Researcher: The target is a DUF1330 domain-containing protein from Pseudomonadota: MSIEPTDEQLAALVERDGGGPINMLNLLKFKDLATYPDGSDADLSGRDAYLRYGVKVAELIAALGGAFVFSSEANTLVVGQSDLDWDMVVIVNYPSVQAFLEMTESQAYQDLYVHREAGLESQILLQC

The starting design is a 63-residue minibinder: GEEEKRAELERILSNYRAMSNMFFGPPGAVERRLSKPAALETLLEFEEFSRRQFREFEERWGQ

Here is the predicted structure of the unmutated complex.
């Protein structure tokens, strides 16, 4: 399972950019327990490790004019198929594709990445 | 103007609601914070961030 975009996915995001505000739909699957590279916090849940990233990235998102606009536990799959029982749905609003990309390329974001990696098993990120 | 003030408050409230759901939505949220100091630390950071957003809003528009 992947938590990172491919080069092709990033190119498509840029190519299809309409220039206005976007919503990013997240489906999130957390690890049972955190897996930090140095072995720290090995009994912390994956969700709580991810939330270390989530709180700080919410600050970055607010600073650029975006916001978390929806979150919920992912409960019942009503139609379709998935190999994963997703844990959570999150929708984040960004002022533009450019704002999203600048944030993810920033040092401030990169400093938080270890928490995302420690806590997150898999993600779907769909630009709306 | 008033449109900017409203939009800013709506973003702050929306962010507060969504982030709160991430912390308190699943069962066992209290037990996780009682048993893991690191998990409580993250919740306290969220509270500080939220308080800062409202304080900055008040400073910009209401004071």
């Amino acid at each position: 399972m992947s938590i990172e975009p491919t080069d092709e996915q990033l190119a498509a995001l840029v190519e299809r950019d309409g220039g206005g505000p976007i919503n990013m739909l997240n489906l999130l699957k957390f690890k049972d327990l955190a897996t930090y590279p140095d072995g720290s916090d090995a009994d912390l849940s994956g969700r709580d490790a991810y939330l270390r990233y989530g709180v700080k990235v919410a600050e970055l998102i607010a600073a650029l004019g975006g916001a978390f606009v929806f979150s919920s536990e992912a409960n019942t799959l009503v139609v379709g198929q998935s190999d994963l029982d997703w844990d959570m749905v999150v929708i984040v609003n960004y002022p533009s594709v450019q704002a999203f990309l600048e944030m993810t390329e920033s040092q401030a974001y990169q400093d938080l990445y270890v928490h995302r990696e420690a806590g997150l098993e898999s993600q779907i990120l769909l630009q709306c | 103007g008033e449109e900017e003030k409203r939009a800013e408050l709506e973003r702050i409230l929306s962010n507060y609601r969504a982030m709160s759901n991430m912390f308190f939505g699943p069962p066992g949220a209290v037990e996780r914070r009682l048993s893991k100091p690191a998990a409580l630390e993250t919740l306290l950071e969220f509270e500080e961030f939220s308080r800062r957003q409202f304080r900055e809003f008040e400073e910009r528009w209401g004071q």

Where does it sit?

Modeller: Across a target helix and the neighbouring strands. Binder helix 1 lies along the target's Ala67 to Ser71, while helix 3 follows the target helix bearing Leu51, Val55 and Glu59. The binder's middle stretch faces the target's Asp43, Arg47 and Asp48. All structures and binding outcomes here are computer predictions, not measurements.

Researcher: Does the binder's alanine 39 to lysine mutant lose affinity?

Modeller: Yes, predicted affinity drops. Ala39, in helix 3, rests against the target's Asp48. Lysine adds a salt bridge there, but the binder's Arg32 and Arg33 lose theirs, so it may merely displace existing partners.

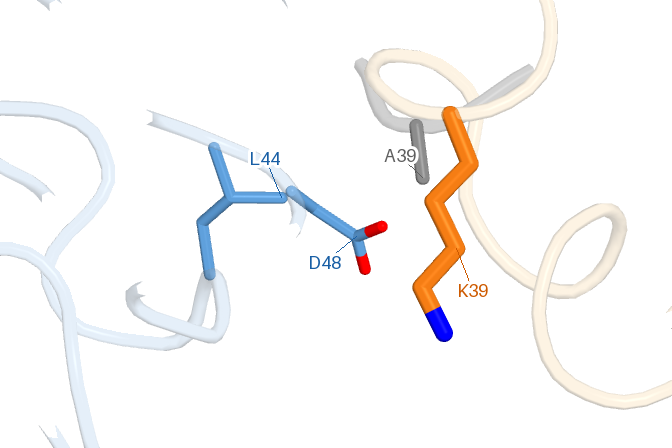
Alanine 39 to lysine near the target's Leu44 and Asp48, with the old side chain gray, the new one orange and target residues blue. Each close-up shows one of several predicted models, with close polar atoms joined by dashes; the text follows the consensus of the predictions, so the two can differ.

Researcher: Is proline 26 to arginine an improvement?

Modeller: No, it's predicted to be on par, so the parent sequence stays. This loop proline touches the target's Arg47 and Glu73. Arginine still meets Glu73 but brings positive charge near Arg47, and the effects may offset each other.

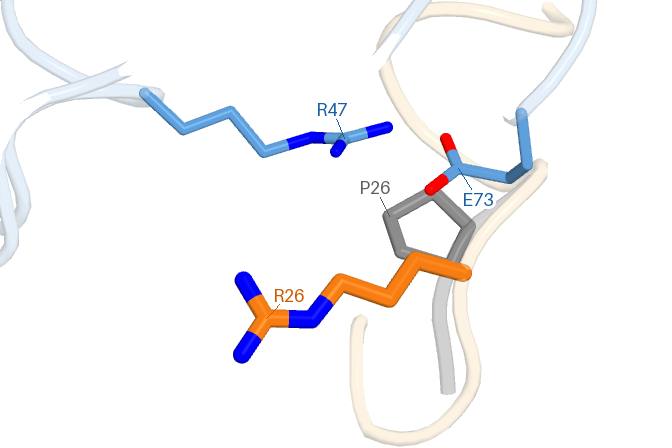
Proline 26 to arginine beside the target's Arg47 and Glu73.

Researcher: Does lysine 36 to histidine favour binding or disfavour it?

Modeller: The prediction favours it, and this mutant becomes the parent sequence. The loop lysine forms a salt bridge with the target's Asp43. Histidine hydrogen-bonds to Asp43 instead and also lies against the neighbouring Leu44, so its ring seems to suit both polar and greasy partners.

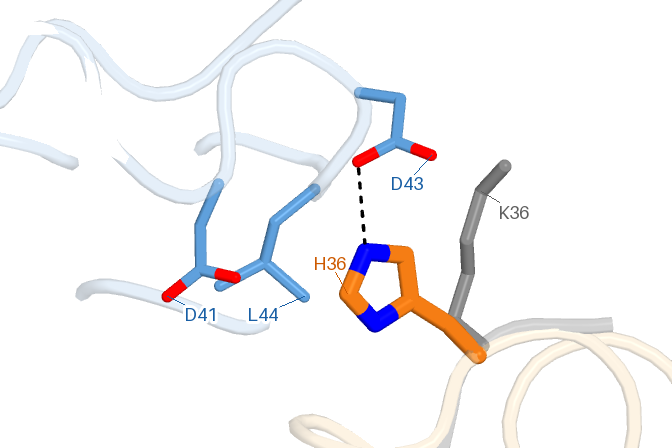
Lysine 36 to histidine near the target's Asp41, Asp43 and Leu44.

Researcher: What verdict would you give phenylalanine 46 to methionine?

Modeller: Unfavourable; predicted binding goes down. Both side chains reach from helix 3 to the target's Val55, but binder helix 1 loses contacts with the target's Phe68 and Phe70. Perhaps the rigid ring helps position the helices.

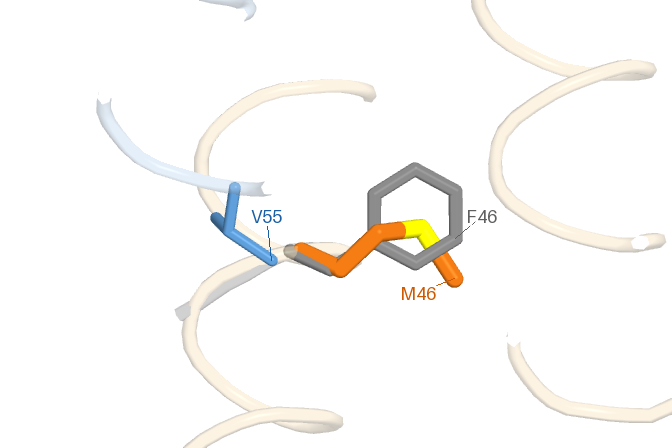
Phenylalanine 46 to methionine beside the target's Val55.

Researcher: Is the asparagine 15 to threonine mutant a stronger binder or a weaker one?

Modeller: A stronger one in the model, and the new parent sequence. Threonine, in helix 1, keeps asparagine's hydrogen bonds to the backbone of the target's Phe68 and adds packing against that residue, plausibly through its methyl group. The binder's Arg11 also gains a hydrogen bond to the target's Gly65 backbone.

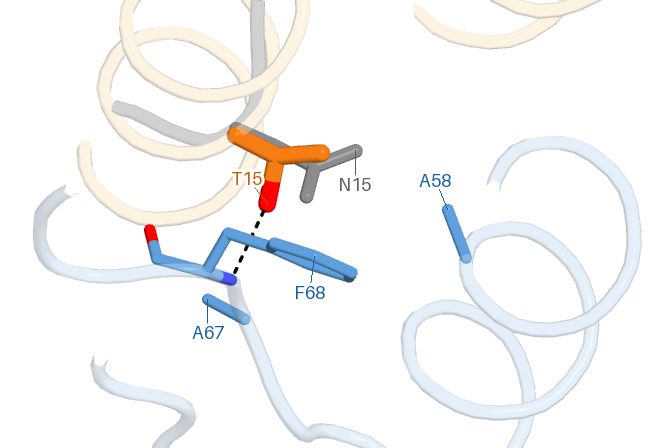
Asparagine 15 to threonine near the target's Ala58, Ala67 and Phe68.

Researcher: True or false: the threonine 42 to tryptophan mutant binds less tightly than the parent sequence.

Modeller: True, it's predicted to bind far less tightly. Thr42, in helix 3, sits against the target's Leu51 and Arg52. Tryptophan also reaches Asp48, but the binder's Pro26 loses its contacts, suggesting that the bulky ring pushes the binder out of place.

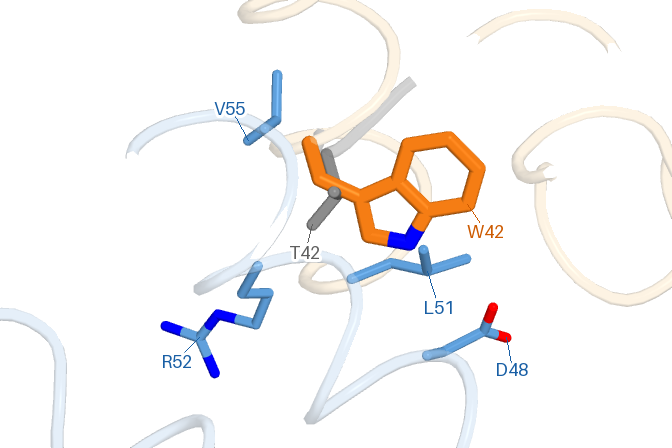
Threonine 42 to tryptophan among the target's Asp48, Leu51, Arg52 and Val55.

Researcher: Does combining alanine 38 to leucine with phenylalanine 46 to arginine cost affinity?

Modeller: Yes, the predicted loss is large. Ala38, in helix 3, touches the target's Leu44, and leucine extends to Asp41 and Arg52 as well. Arg46 still meets the target's Val55, putting a charge against a hydrophobic side chain. That could be costly, but the two substitutions can't be separated here.

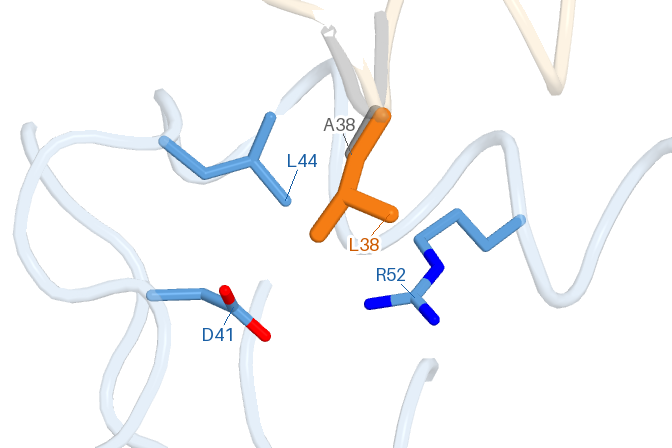
Alanine 38 to leucine near the target's Asp41, Leu44 and Arg52.

Researcher: Does proline 26 to glutamate, with glutamine 53 to lysine, improve on the parent sequence?

Modeller: Yes, it's a predicted improvement, and both are carried forward. Glu26 makes a salt bridge with the target's Arg47, though it sits near the like-charged Glu73. In helix 3, Gln53 only grazes the target's Ala62, whereas lysine pairs with Glu59. Either new charge pair, or both, could be responsible.

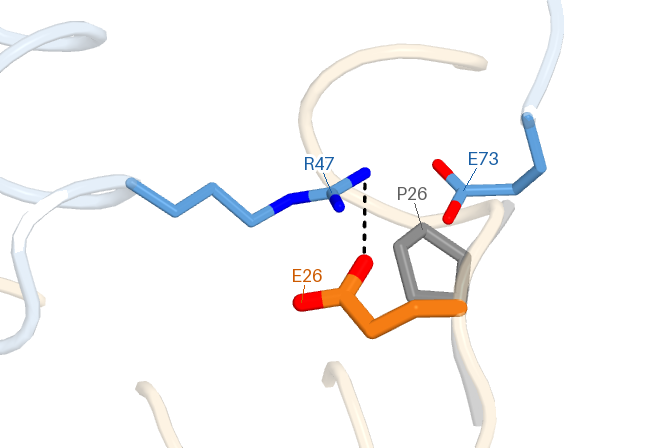
Proline 26 to glutamate beside the target's Arg47 and Glu73.

Researcher: Does returning histidine 36 to lysine help or hurt binding?

Modeller: It hurts predicted binding. Lysine now only touches the target's Asp43, with no salt bridge, and gives up histidine's hydrogen bond and its contact with the target's Leu44. That agrees with the earlier comparison.

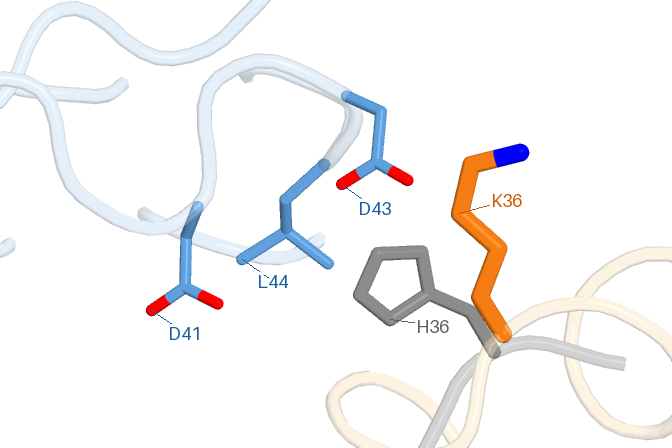
Histidine 36 to lysine near the target's Asp41, Asp43 and Leu44.

Researcher: What's the verdict on methionine 22 to lysine?

Modeller: Very unfavourable; predicted binding falls sharply. Met22, in helix 1, nestles among the target's Leu51, Phe68, Ser71, Met88 and Val90. Lysine keeps those neighbours, and its backbone gains a hydrogen bond to the target's Arg47. But burying a charge in this largely hydrophobic pocket probably costs much more than that bond repays.

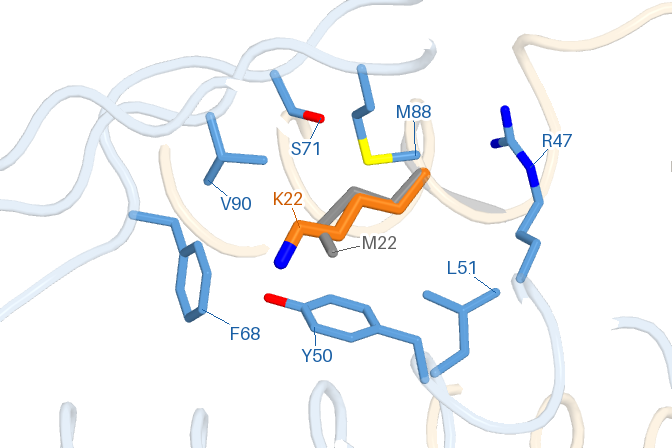
Methionine 22 to lysine among the target's Arg47, Leu51, Phe68, Ser71, Met88 and Val90.

Researcher: Does alanine 39 to tyrosine make a stronger binder or a weaker one?

Modeller: A weaker one, by prediction. Alanine sits against the target's Asp48, while the much larger tyrosine only brushes Asp48 and Leu51. Together with the lysine mutant, this suggests that a small residue fits best.

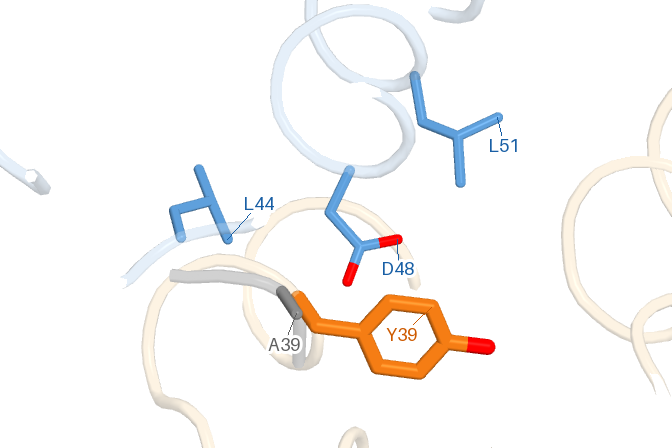
Alanine 39 to tyrosine near the target's Leu44, Asp48 and Leu51.

Researcher: True or false: alanine 18 to threonine plus phenylalanine 46 to tryptophan weakens binding.

Modeller: True, and greatly in the model. Ala18, in helix 1, lies on the target's Phe68 and Phe70. Threonine adds hydrogen bonds along that strand, and Trp46 presses on the target's Val55, which Phe46 now scarcely reaches. Yet the binder's Thr15 loses its backbone-to-backbone bond with Phe68. Either larger residue might be shifting helix 1.

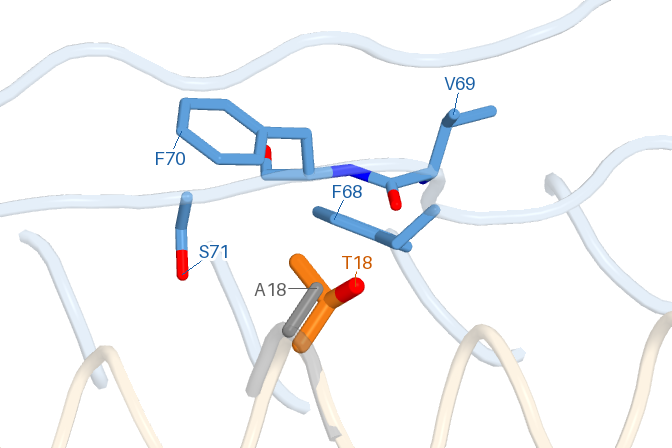
Alanine 18 to threonine along the target's Phe68, Val69, Phe70 and Ser71.

Researcher: Does the mutant with alanine 39 to leucine and lysine 53 to glutamate lose affinity?

Modeller: Yes, much of its predicted affinity. Leu39 touches the target's Leu44 as well as Asp48, but Glu53 cannot keep the salt bridge to the target's Glu59, and the binder's Met22 loses contact with the target's Val90. Crowding and charge reversal are both plausible causes.

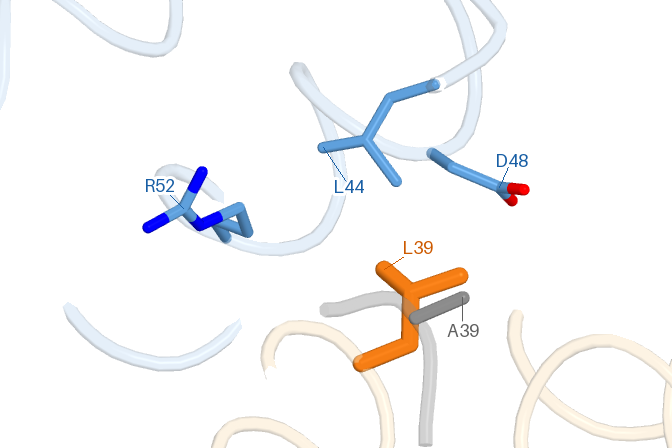
Alanine 39 to leucine near the target's Leu44, Asp48 and Arg52.

Researcher: Is alanine 18 to valine with methionine 19 to tyrosine an improvement?

Modeller: No, it's a large predicted step backward. Val18 adds contact with the target's Ser71. Met19, also in helix 1, touches the target's Val55, Ala58 and Phe68; tyrosine trades Val55 for Gly54, hydrogen-bonding to its backbone. The binder's Thr15 loses its hydrogen bonds to Phe68, so extra bulk at either position may pry the helix from the strand.

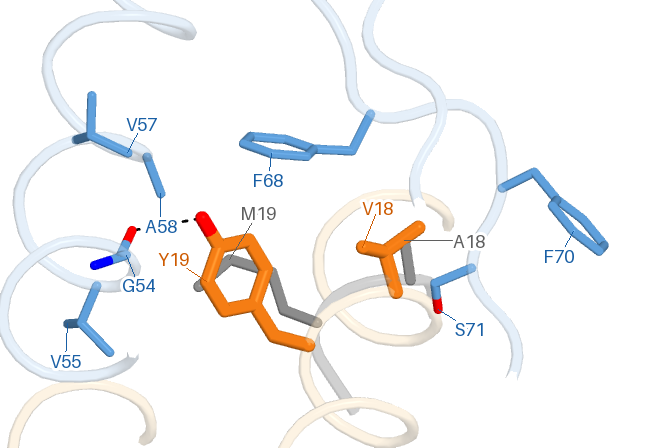
Methionine 19 to tyrosine and alanine 18 to valine near the target's Gly54, Val55, Ala58, Phe68, Phe70 and Ser71.

Researcher: Does glycine 25 to proline favour binding or disfavour it?

Modeller: The model disfavours it. Gly25, at the end of helix 1, hardly reaches the target's Glu73. Proline makes fuller contact, but the binder's Glu26 loses its salt bridge to the target's Arg47, perhaps because proline restricts the backbone entering the loop.

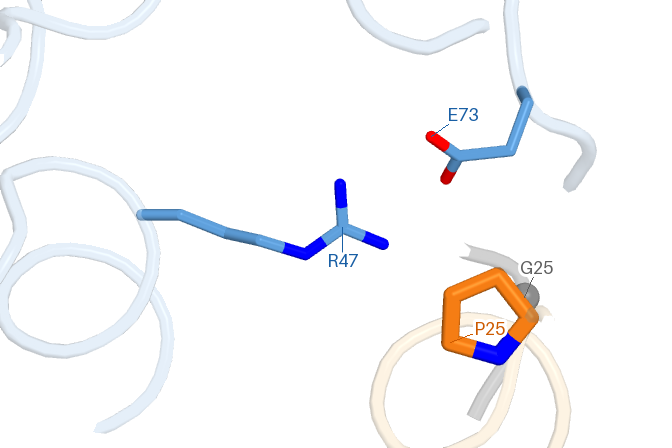
Glycine 25 to proline near the target's Arg47 and Glu73.

Researcher: How would you judge phenylalanine 23 to threonine?

Modeller: Unfavourable; computed binding declines. Phe23, in helix 1, covers the target's Leu51, which the shorter threonine only skims. That leucine probably needs a sizeable hydrophobic partner.

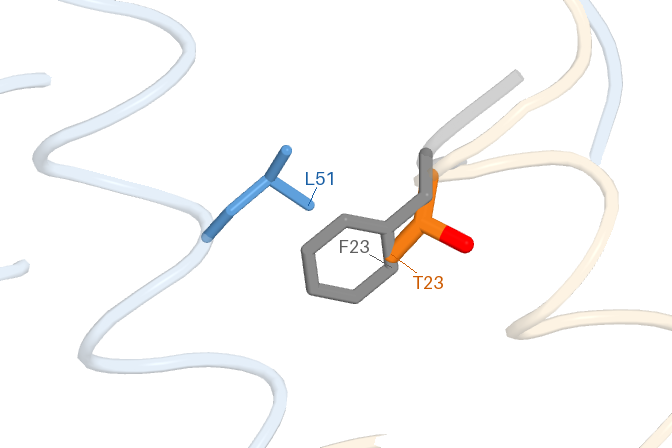
Phenylalanine 23 to threonine beside the target's Leu51.

Researcher: Is the histidine 36 to leucine mutant stronger or weaker than the parent sequence?

Modeller: It's predicted to be weaker. Leucine keeps contact with the target's Asp43 and Leu44 but cannot replace histidine's hydrogen bond to Asp43. Packing alone appears insufficient here.

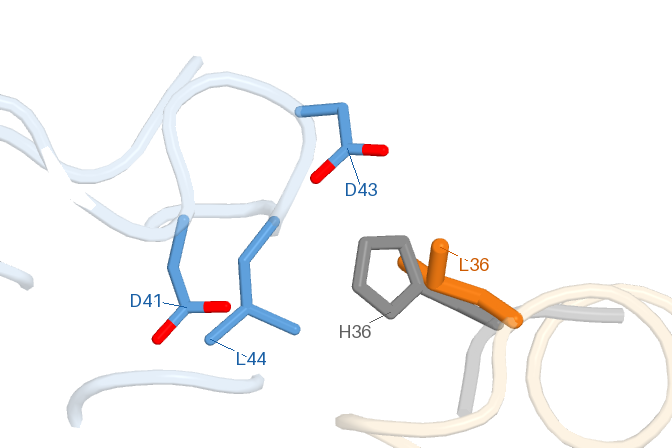
Histidine 36 to leucine near the target's Asp41, Asp43 and Leu44.

Researcher: True or false: the glutamate 26 to arginine mutant binds less tightly.

Modeller: True, according to the prediction. Arginine touches the target's Glu73 but replaces the salt bridge to Arg47 with like charges side by side. Since arginine is earlier on par with proline, this suggests that Glu26 contributes to the gain it shares with Lys53.

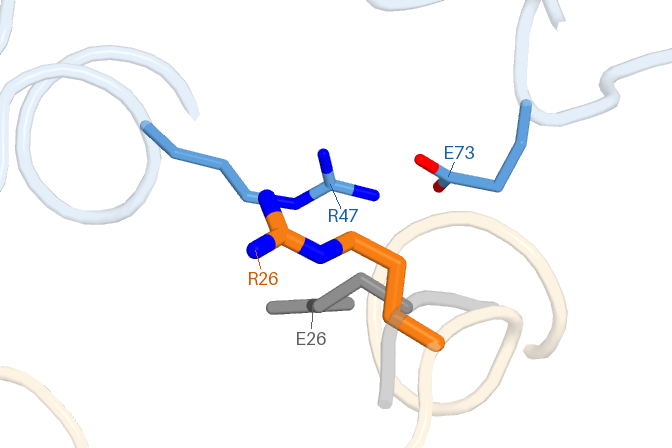
Glutamate 26 to arginine beside the target's Arg47 and Glu73.

Researcher: Which design is best overall?

Modeller: The one carrying asparagine 15 to threonine, proline 26 to glutamate, lysine 36 to histidine and glutamine 53 to lysine. It is predicted to bind far better than the start, with a confidently modelled interface.

Its sequence is: GEEEKRAELERILSTYRAMSNMFFGEPGAVERRLSHPAALETLLEFEEFSRRKFREFEERWGQ

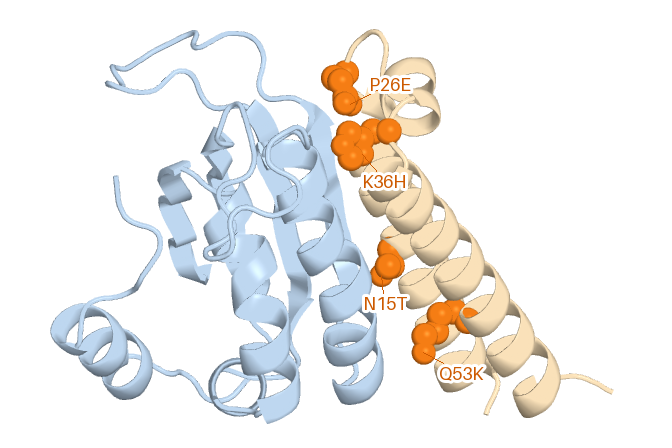
The final complex, with the target pale blue, the binder pale orange and side chains that differ from the start as orange spheres.

Researcher: What does this target want from a binder?

Modeller: The predictions favour a hydrophobic centre, with the binder's Met22 in the pocket formed by the target's Leu51, Phe68, Met88 and Val90, and its Phe23 covering Leu51. Binder position 15 does well with threonine, which both hydrogen-bonds to and rests against the target's Phe68.

Around that centre, they favour matched polar partners: binder His36 for the target's Asp43 and Leu44, Glu26 for its Arg47, and probably Lys53 for its Glu59, though that substitution is never tested alone.

They favour keeping the binder's Gly25 and Phe46, and small residues at 39 and 42. Larger residues at 18, 19 and 38 fare poorly too, but appear only in paired substitutions. The things to avoid are charge in the hydrophobic pocket and bulk that adds local contacts while disturbing those along the target's strand or at its Arg47.